Q: The target is phosphinothricin acetyltransferase from Aquimonas: MSLILRPAETTDSERLLAIYRPWVEAPGHCFELECPSVETFAGRIASSRARWDWWLAEEGGEALGYAYGGPHRERAAYRYSCEVSVYLAPVAQGQGLARALYGRLLPRLAARGYFNALAVIVQPNPRSLAFHQREGFRPVGVFERAGYKQGRWWDVAWLQKRLAEGEPAAEPGILAPPPA

The starting design is a 93-residue minibinder: NAFEDEEVEEAIWDAIDEIFYLLYKLMRNPDEEAIEEAQEVLEELAEILEEEAEEGNEDAAEMYEIVQEMLQLLEEGDFNGMFAASFRFLYRL

Structure prediction before any mutation:
Amino acid sequence: MSLILRPAETTDSERLLAIYRPWVEAPGHCFELECPSVETFAGRIASSRARWDWWLAEEGGEALGYAYGGPHRERAAYRYSCEVSVYLAPVAQGQGLARALYGRLLPRLAARGYFNALAVIVQPNPRSLAFHQREGFRPVGVFERAGYKQGRWWDVAWLQKRLAEGEPAAEPGILAPPPA
Amino acid sequence: NAFEDEEVEEAIWDAIDEIFYLLYKLMRNPDEEAIEEAQEVLEELAEILEEEAEEGNEDAAEMYEIVQEMLQLLEEGDFNGMFAASFRFLYRL
């Protein structure tokens, strides 16, 4: 059985939600308060695929992890910045899989015209901070007590990776993703 | 990979996990007991890094200096400064 990295489809939603659910239930880690339904999660996959992208890793039919892009802020001026996230099943950690997933995701976001990738990391989470810095994100700052989950206030660290060099002279436009 | 020895890397990550949780606690509500625990964990981490640096590991030497900076900041009660230094530490790991 070999590792497969491929774009996610809405039919993957149940398997990927199973990876997400423990993080939703854990203290901190993500600011989802209740685990979404399979149907809601499928809609998130479709939405991300349409404007950003969503990749998964699997081996022998078992989903091991996923990474995706999504919106940063509603106002249109922000449209070339996106937020990225990666989630791994526990058995898949420590094997370079998060790096492999970003290695597929980030170039495709760049090819679509996104200029910034932003990582939003609930603190404490030193392992995620180390991973993102190794992937070329630099720390920007911390919002203190940015979220409230399970009876506690949580800080959030923001890290930024530029997906393109320099300052674009013309508006890039958001393009269809390149072929896989 | 700053460290090839799995036992060393695991010990370093155990210390990192602990110091980050203590630092989170201190940044919200300074506490003498947590300060003492953080000092002990940082001193233990410094010993591991100093031994690795003496064996020629240049990343460990740089990380050791950052831990010394964190110990100074802890003594000064500058927990935000410690958190900022932690990014430079994690970058080497």
């Amino acid at each position: 059985m070999s590792l497969i990295l491929r774009p996610a489809e809405t039919t993957d939603s149940e398997r990927l939600l199973a990876i997400y659910r423990p993080w939703v239930e854990a203290p901190g880690h993500c600011f989802e308060l209740e685990c979404p339904s399979v149907e809601t999660f499928a809609g998130r996959i479709a939405s991300s695929r349409a404007r950003w992208d969503w990749w998964l890793a699997e081996e022998g039919g078992e989903a091991l992890g996923y990474a995706y892009g999504g919106p940063h802020r509603e106002r249109a001026a922000y449209r070339y910045s996106c937020e990225v996230s990666v989630y791994l099943a526990p058995v898949a950690q420590g094997q370079g899989l998060a790096r492999a997933l970003y290695g597929r995701l980030l170039p495709r976001l760049a090819a679509r015209g996104y200029f910034n990738a932003l990582a939003v990391i609930v603190q404490p989470n030193p392992r995620s901070l180390a991973f993102h810095q190794r992937e070329g994100f630099r720390p920007v700052g911390v919002f203190e007590r940015a979220g409230y989950k399970q009876g506690r206030w949580w800080d959030v660290a923001w890290l930024q990776k530029r997906l393109a060099e320099g300052e674009p002279a013309a508006e890039p436009g958001i393009l269809a993703p390149p072929p896989a | 990979n700053a460290f090839e020895d799995e036992e060393v890397e695991e010990a370093i990550w155990d210390a990192i996990d602990e110091i980050f949780y203590l630092l989170y606690k201190l940044m919200r509500n300074p506490d003498e007991e947590a300060i003492e625990e953080a000092q002990e964990v940082l001193e233990e981490l410094a010993e591991i890094l100093e031994e690795e640096a003496e064996e020629g590991n240049e990343d460990a030497a740089e990380m050791y200096e950052i831990v010394q900076e964190m110990l100074q900041l802890l003594e000064e009660g500058d927990f935000n400064g410690m958190f900022a230094a932690s990014f430079r530490f994690l970058y080497r790991l």

How does it sit on the target?

A: Every structure and outcome here is computed, not measured. The binder uses helices 1 and 4, and all residues numbered above 100 are the target's. On helix 1, Trp13, Ile16 and Phe20 gather around the target's Pro126, Asp17 forms a salt bridge with Arg127, Tyr21 and Tyr24 lie against Pro124, and Arg28 meets Trp153. On helix 4, Phe83 rests on Val142, while Phe87 and Leu90 cover the area around Leu129.

Q: What does Met27Lys, on helix 1, do in the first round?

A: Computed binding goes up. Methionine has no lasting contact, whereas lysine forms salt bridges with the target's Glu144 and Asp155. Its positive charge appears to suit these acidic loop residues, and this becomes the working design.

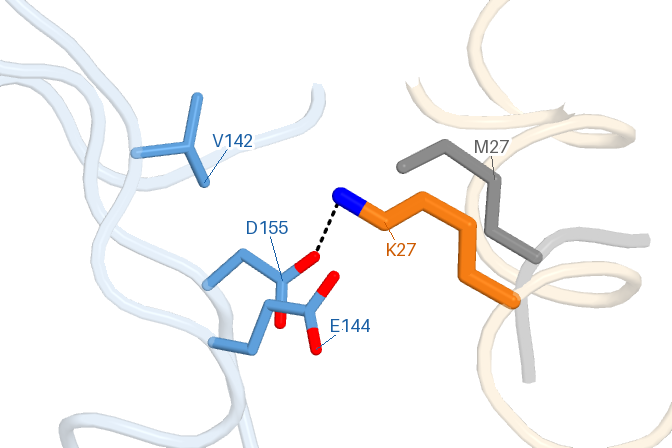
Met27Lys beside Val142, Glu144 and Asp155, with the old side chain gray, the new one orange and target residues blue. Throughout, dashed lines are the polar contacts of just the one model drawn; the discussion ignores those that don't recur across predictions.

Q: What about Tyr21Trp and Tyr24Asn on helix 1, with Phe83Tyr on helix 4?

A: Computed binding holds about level, so none is kept. Trp21 reaches Pro124, which Tyr21 no longer steadily contacts in the working design. However, the shorter Asn24 loses Trp154 and a hydrogen bond to the Trp153 backbone, and Tyr83 loses Leu129. Gains and losses may cancel.

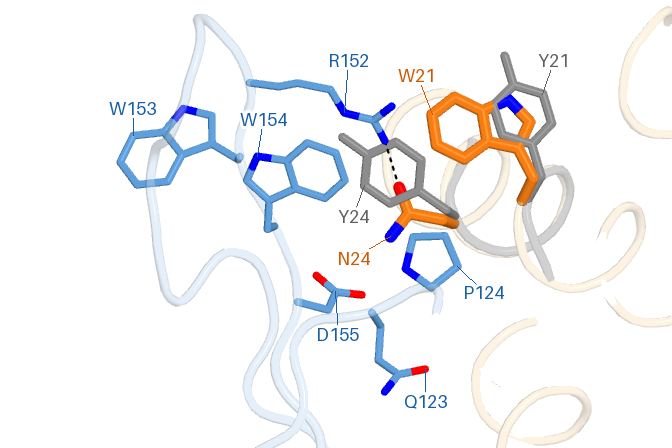
Tyr24Asn and Tyr21Trp, with target residues including Pro124, Trp153 and Trp154.

Q: And Tyr91Glu, on helix 4?

A: The design is more likely to bind, by the model, and Glu91 stays. Both side chains only graze the target's Gln133, so the contacts do not explain the gain.

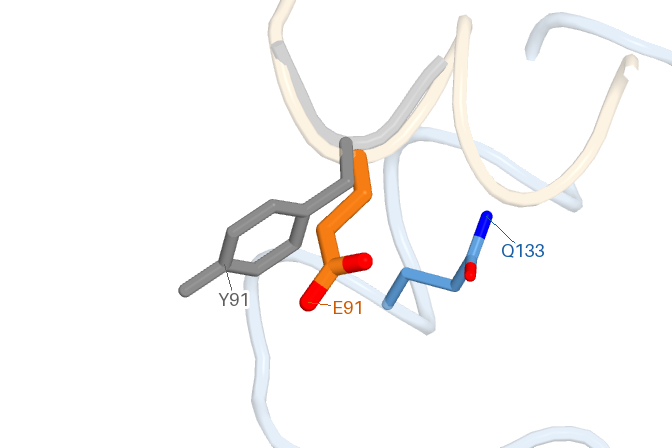
Tyr91Glu beside the target's Gln133.

Q: How does the neighbouring replacement Leu90Val fare?

A: Computed binding goes down, so leucine remains. Valine still meets Leu129 and Ala130 but misses Pro126, suggesting that it is too short to span this nonpolar patch. Contacts also shift elsewhere, with the binder's Arg28 no longer resting against Trp153.

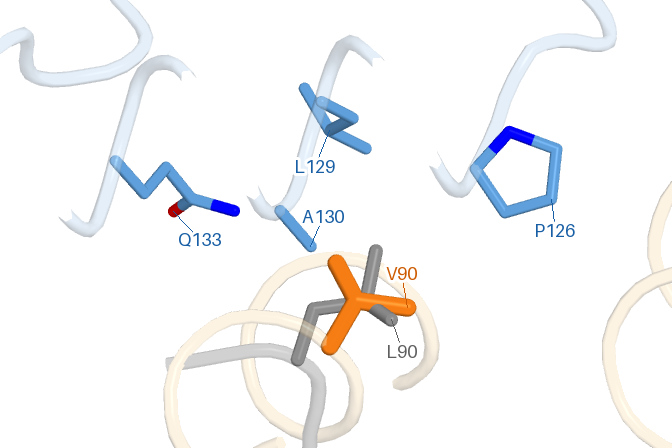
Leu90Val with the target's Pro126, Leu129, Ala130 and Gln133.

Q: What comes of Ala2Pro in the opening loop, together with Tyr24Arg and Phe87Trp?

A: Computed binding goes down sharply, and all are discarded. The model cannot place this binder reliably, so there are no new contacts to read. Ala2 has no regular partner, but Tyr24 and Phe87 both lie in the interface. Tryptophan might crowd the site by Leu129 and Pro139, though no single replacement can be blamed.

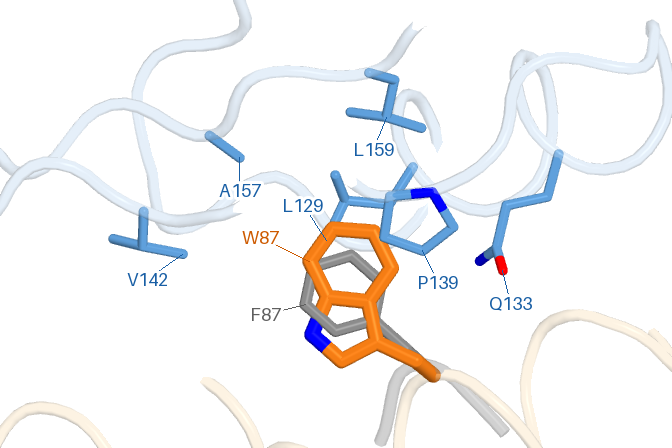
Phe87Trp with target residues including Leu129, Gln133 and Pro139.

Q: What about Phe20Tyr with Lys27Glu, both on helix 1?

A: By the model, this design is far less likely to bind, and the working design stands. No dependable bound arrangement emerges. Tyrosine adds a hydroxyl where Phe20 meets Pro124, Pro126 and Leu129, while glutamate puts a negative charge where Lys27 pairs with Glu144 and Asp155. Repulsion is plausible, but this round does not isolate it.

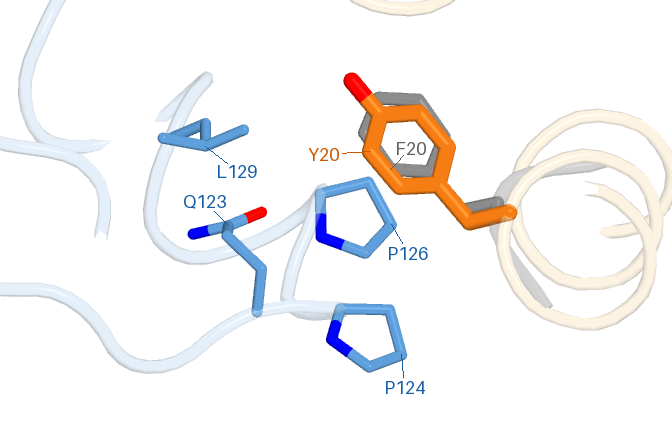
Phe20Tyr with the target's Gln123, Pro124, Pro126 and Leu129.

Q: What does Phe87Gln do on helix 4?

A: It lowers computed binding and is dropped. Phenylalanine lies against Leu129 and Pro139, with a backbone hydrogen bond to Gln133. Glutamine retains only Pro139, probably because a polar amide is a poor partner for leucine.

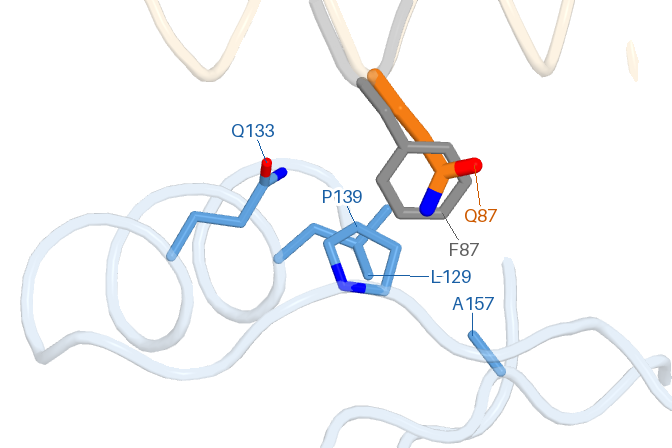
Phe87Gln with the target's Leu129, Gln133, Pro139 and Ala157.

Q: And Asn1Asp at the chain's start, with Arg28Leu on helix 1?

A: Computed binding is essentially unchanged, so neither stays. Asp1 turns a faint contact with Arg134 into a salt bridge. Leu28 removes a positive charge near Arg145 and makes a backbone hydrogen bond with it, but gives up Trp153. These effects may offset each other.

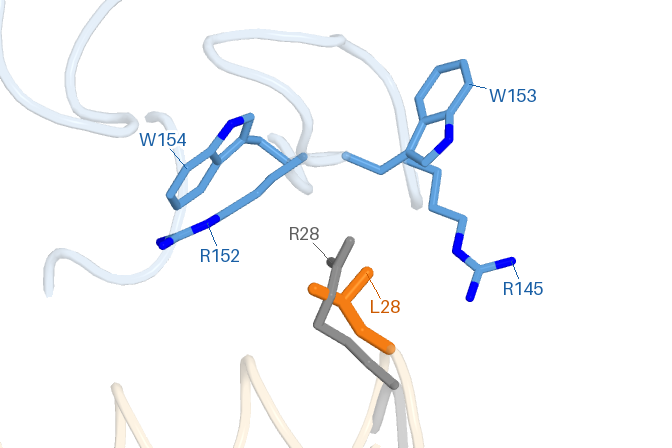
Arg28Leu with the target's Arg145, Arg152, Trp153 and Trp154.

Q: How about Asn80Leu on helix 4 and Leu93Arg at the binder's tail?

A: There is a steep fall in computed binding, and both are set aside. Beforehand, Asn80 brushes Glu144 and Leu93 has a backbone hydrogen bond with Arg134. Afterwards, the binder's placement is uncertain. Arg93 might repel the target's Arg134, but the replacements cannot be judged separately.

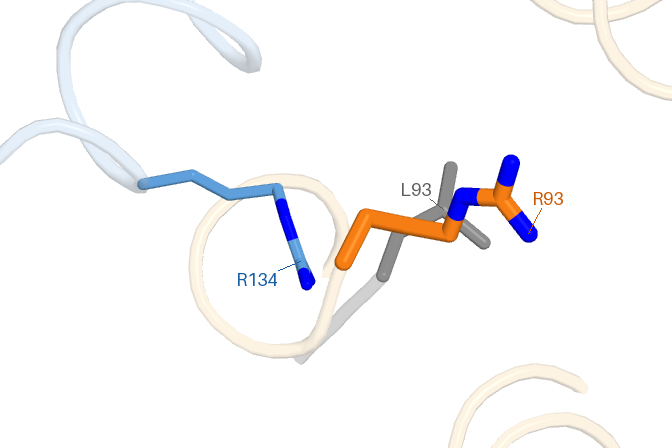
Leu93Arg beside the target's Arg134.

Q: What happens with Tyr24Gln and Phe87Met, one on each binding helix?

A: Computed binding goes up greatly, and both enter the working design. Gln24 keeps Pro124 and trades Trp153 and Trp154 for Gln123. Met87 preserves phenylalanine's contacts and also nestles against Gln133, perhaps because a flexible nonpolar chain fits more closely than a ring. Elsewhere, Phe20 leaves Pro124, and Arg28 moves off Trp153 and away from the like-charged Arg145. The credit belongs to the pair.

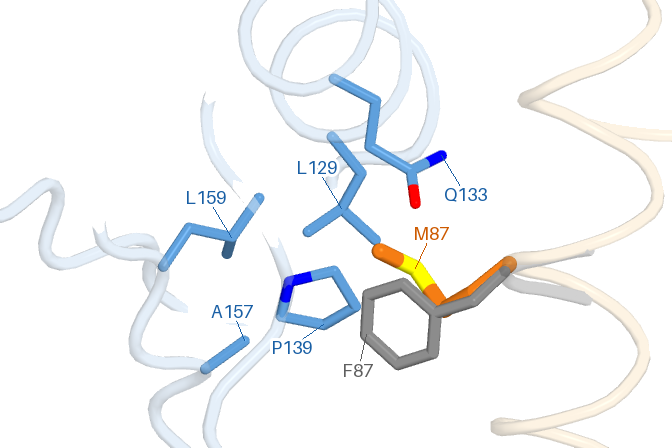
Phe87Met with the target's Leu129, Gln133, Pro139, Ala157 and Leu159.

Q: What about Asp17Glu, Tyr21Glu and Arg28Tyr, along helix 1?

A: The model makes this design more likely to bind, and all three carry forward. The longer Glu17 keeps the Arg127 salt bridge and reaches Pro126, although the binder's Ile16 loses that proline. Glu21 settles against Pro124, which tyrosine only skims. Tyr28 replaces a positive charge near Arg152 with a ring that lies against Arg145 and Asp155, hydrogen bonding to the latter. Closer packing and reduced repulsion may both contribute.

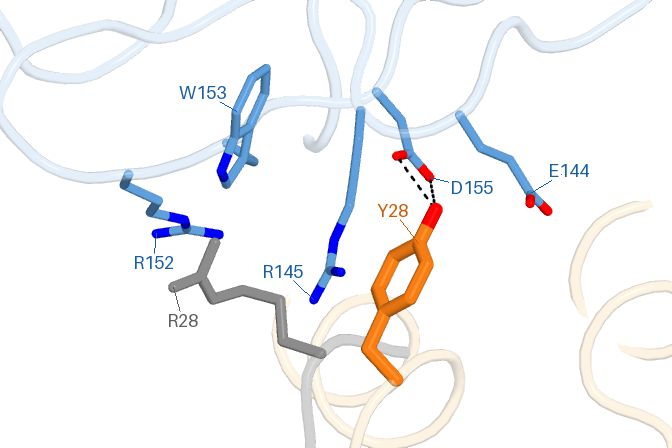
Arg28Tyr with target residues including Arg145, Arg152 and Asp155.

Q: What does Phe20Tyr do alone?

A: Computed binding scarcely moves, and Phe20 stays. Either ring covers Pro126 and Leu129. This points to Lys27Glu as the likelier cause of the earlier paired loss, although the surrounding design has since changed.

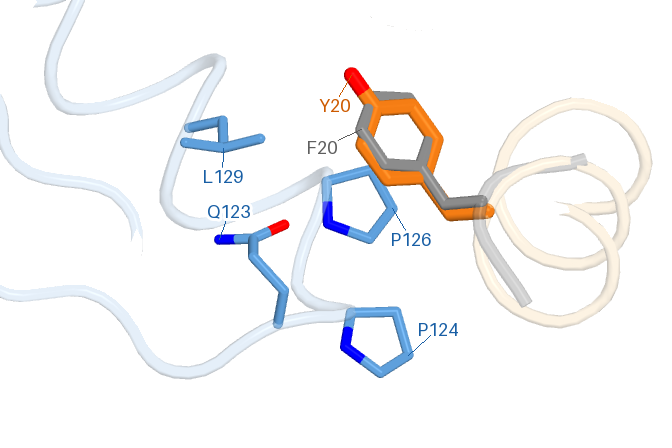
Phe20Tyr beside the target's Gln123, Pro124, Pro126 and Leu129.

Q: And Trp13Gln, on helix 1?

A: The binder becomes much less likely to bind, by the model, so tryptophan remains. Its broad ring spans Pro126, Arg127 and Ala130 on the target's helix, whereas glutamine hardly reaches Arg127. The binder's Leu90 also loses Leu129, suggesting that Trp13 helps seat the neighbouring interface.

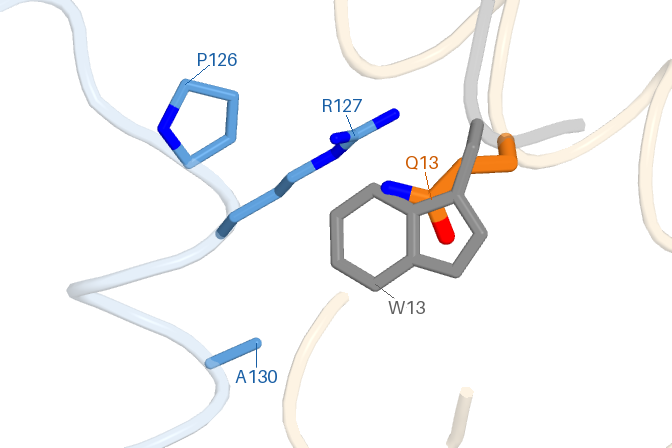
Trp13Gln with the target's Pro126, Arg127 and Ala130.

Q: How do Phe83Gln and Glu91Lys, on helix 4, fare?

A: Together they bring computed binding down, and neither is kept. Phe83 covers Leu129 and Val142, while glutamine only brushes Val142. Position 91 stays marginally in touch with Gln133, and Met87 no longer nestles against it. Lost nonpolar contact is a likely cause, but the charge reversal may also matter.

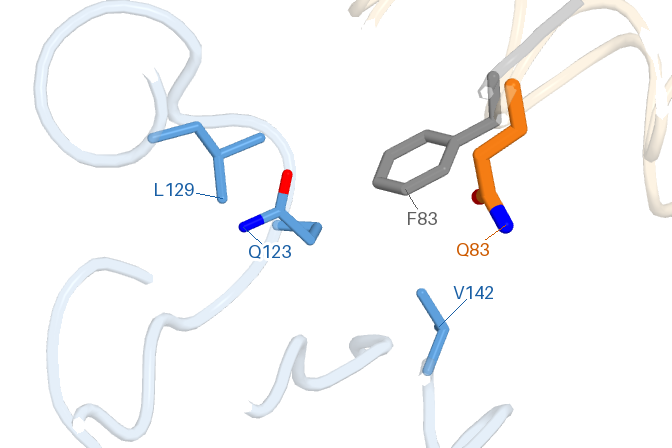
Phe83Gln with the target's Gln123, Leu129 and Val142.

Q: What about Asn1Leu, in the opening loop?

A: Computed binding stays about the same, and Asn1 remains. Either residue makes only glancing contact with Arg134, consistent with a peripheral position.

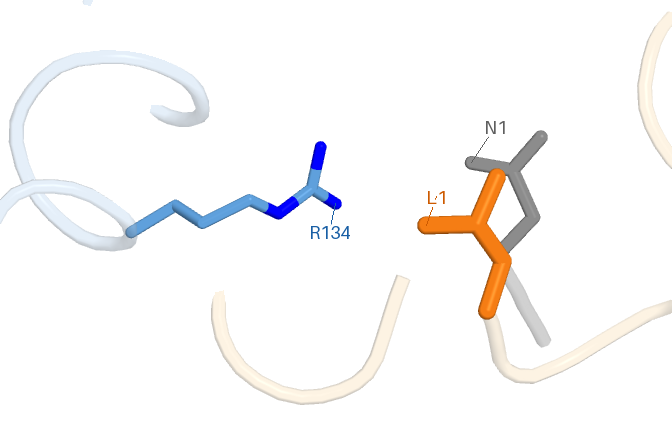
Asn1Leu beside the target's Arg134.

Q: And Phe20Ser, on helix 1?

A: The design is about as likely to bind, by the model, so the working design keeps Phe20. Little serine retains Pro126 but loses Leu129. That may cost little because Phe83, Met87 and Leu90 also cover this leucine.

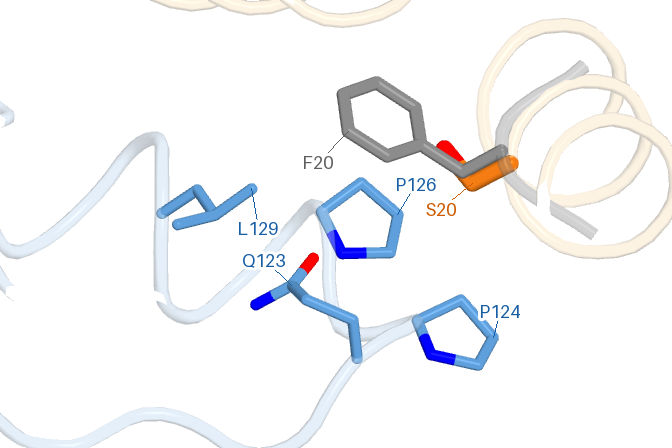
Phe20Ser with the target's Gln123, Pro124, Pro126 and Leu129.

Q: Which design comes out best overall?

A: The one carrying Asp17Glu, Tyr21Glu, Tyr24Gln, Met27Lys, Arg28Tyr, Phe87Met and Tyr91Glu. Its computed binding is far above the starting design's, and its interface is predicted with confidence.

Its sequence is: NAFEDEEVEEAIWDAIEEIFELLQKLKYNPDEEAIEEAQEVLEELAEILEEEAEEGNEDAAEMYEIVQEMLQLLEEGDFNGMFAASMRFLERL

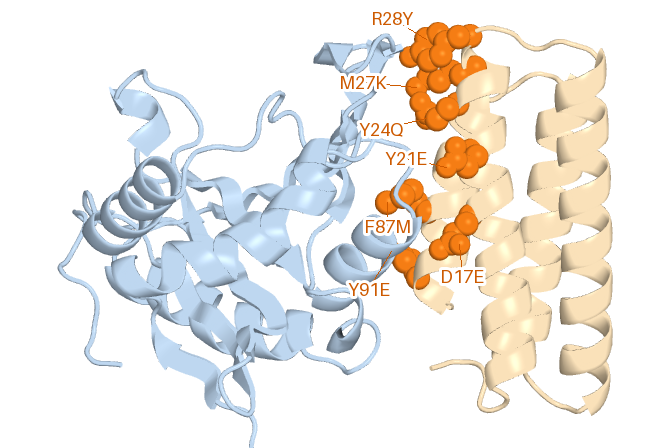
The whole final complex, with the target pale blue, the binder pale orange and side chains that differ from the start as orange spheres.

Q: What does this target want from a binder?

A: The predictions favor nonpolar cover over the target's Pro126, Leu129, Ala130, Pro139 and Val142. On the binder, that means a broad ring at Trp13, leucine's reach at 90, probably phenylalanine at 83, and a hydrophobic side chain at 87, where methionine does best in company with Gln24.

Around that patch they favor complementary charge, with Lys27 facing Glu144 and Asp155, and an acid at 17 facing Arg127. Glu17, Glu21 and Tyr28 are supported as a group, and Glu91 helps for no evident structural reason. Positions 1 and 20 tolerate quite different side chains.

They disfavor glutamine at 13 or 87, valine at 90 and, probably, a negative charge at 27. Glutamine at 83, tryptophan at 87 and arginine at 24 or 93 also deserve caution, though each appears only alongside other replacements.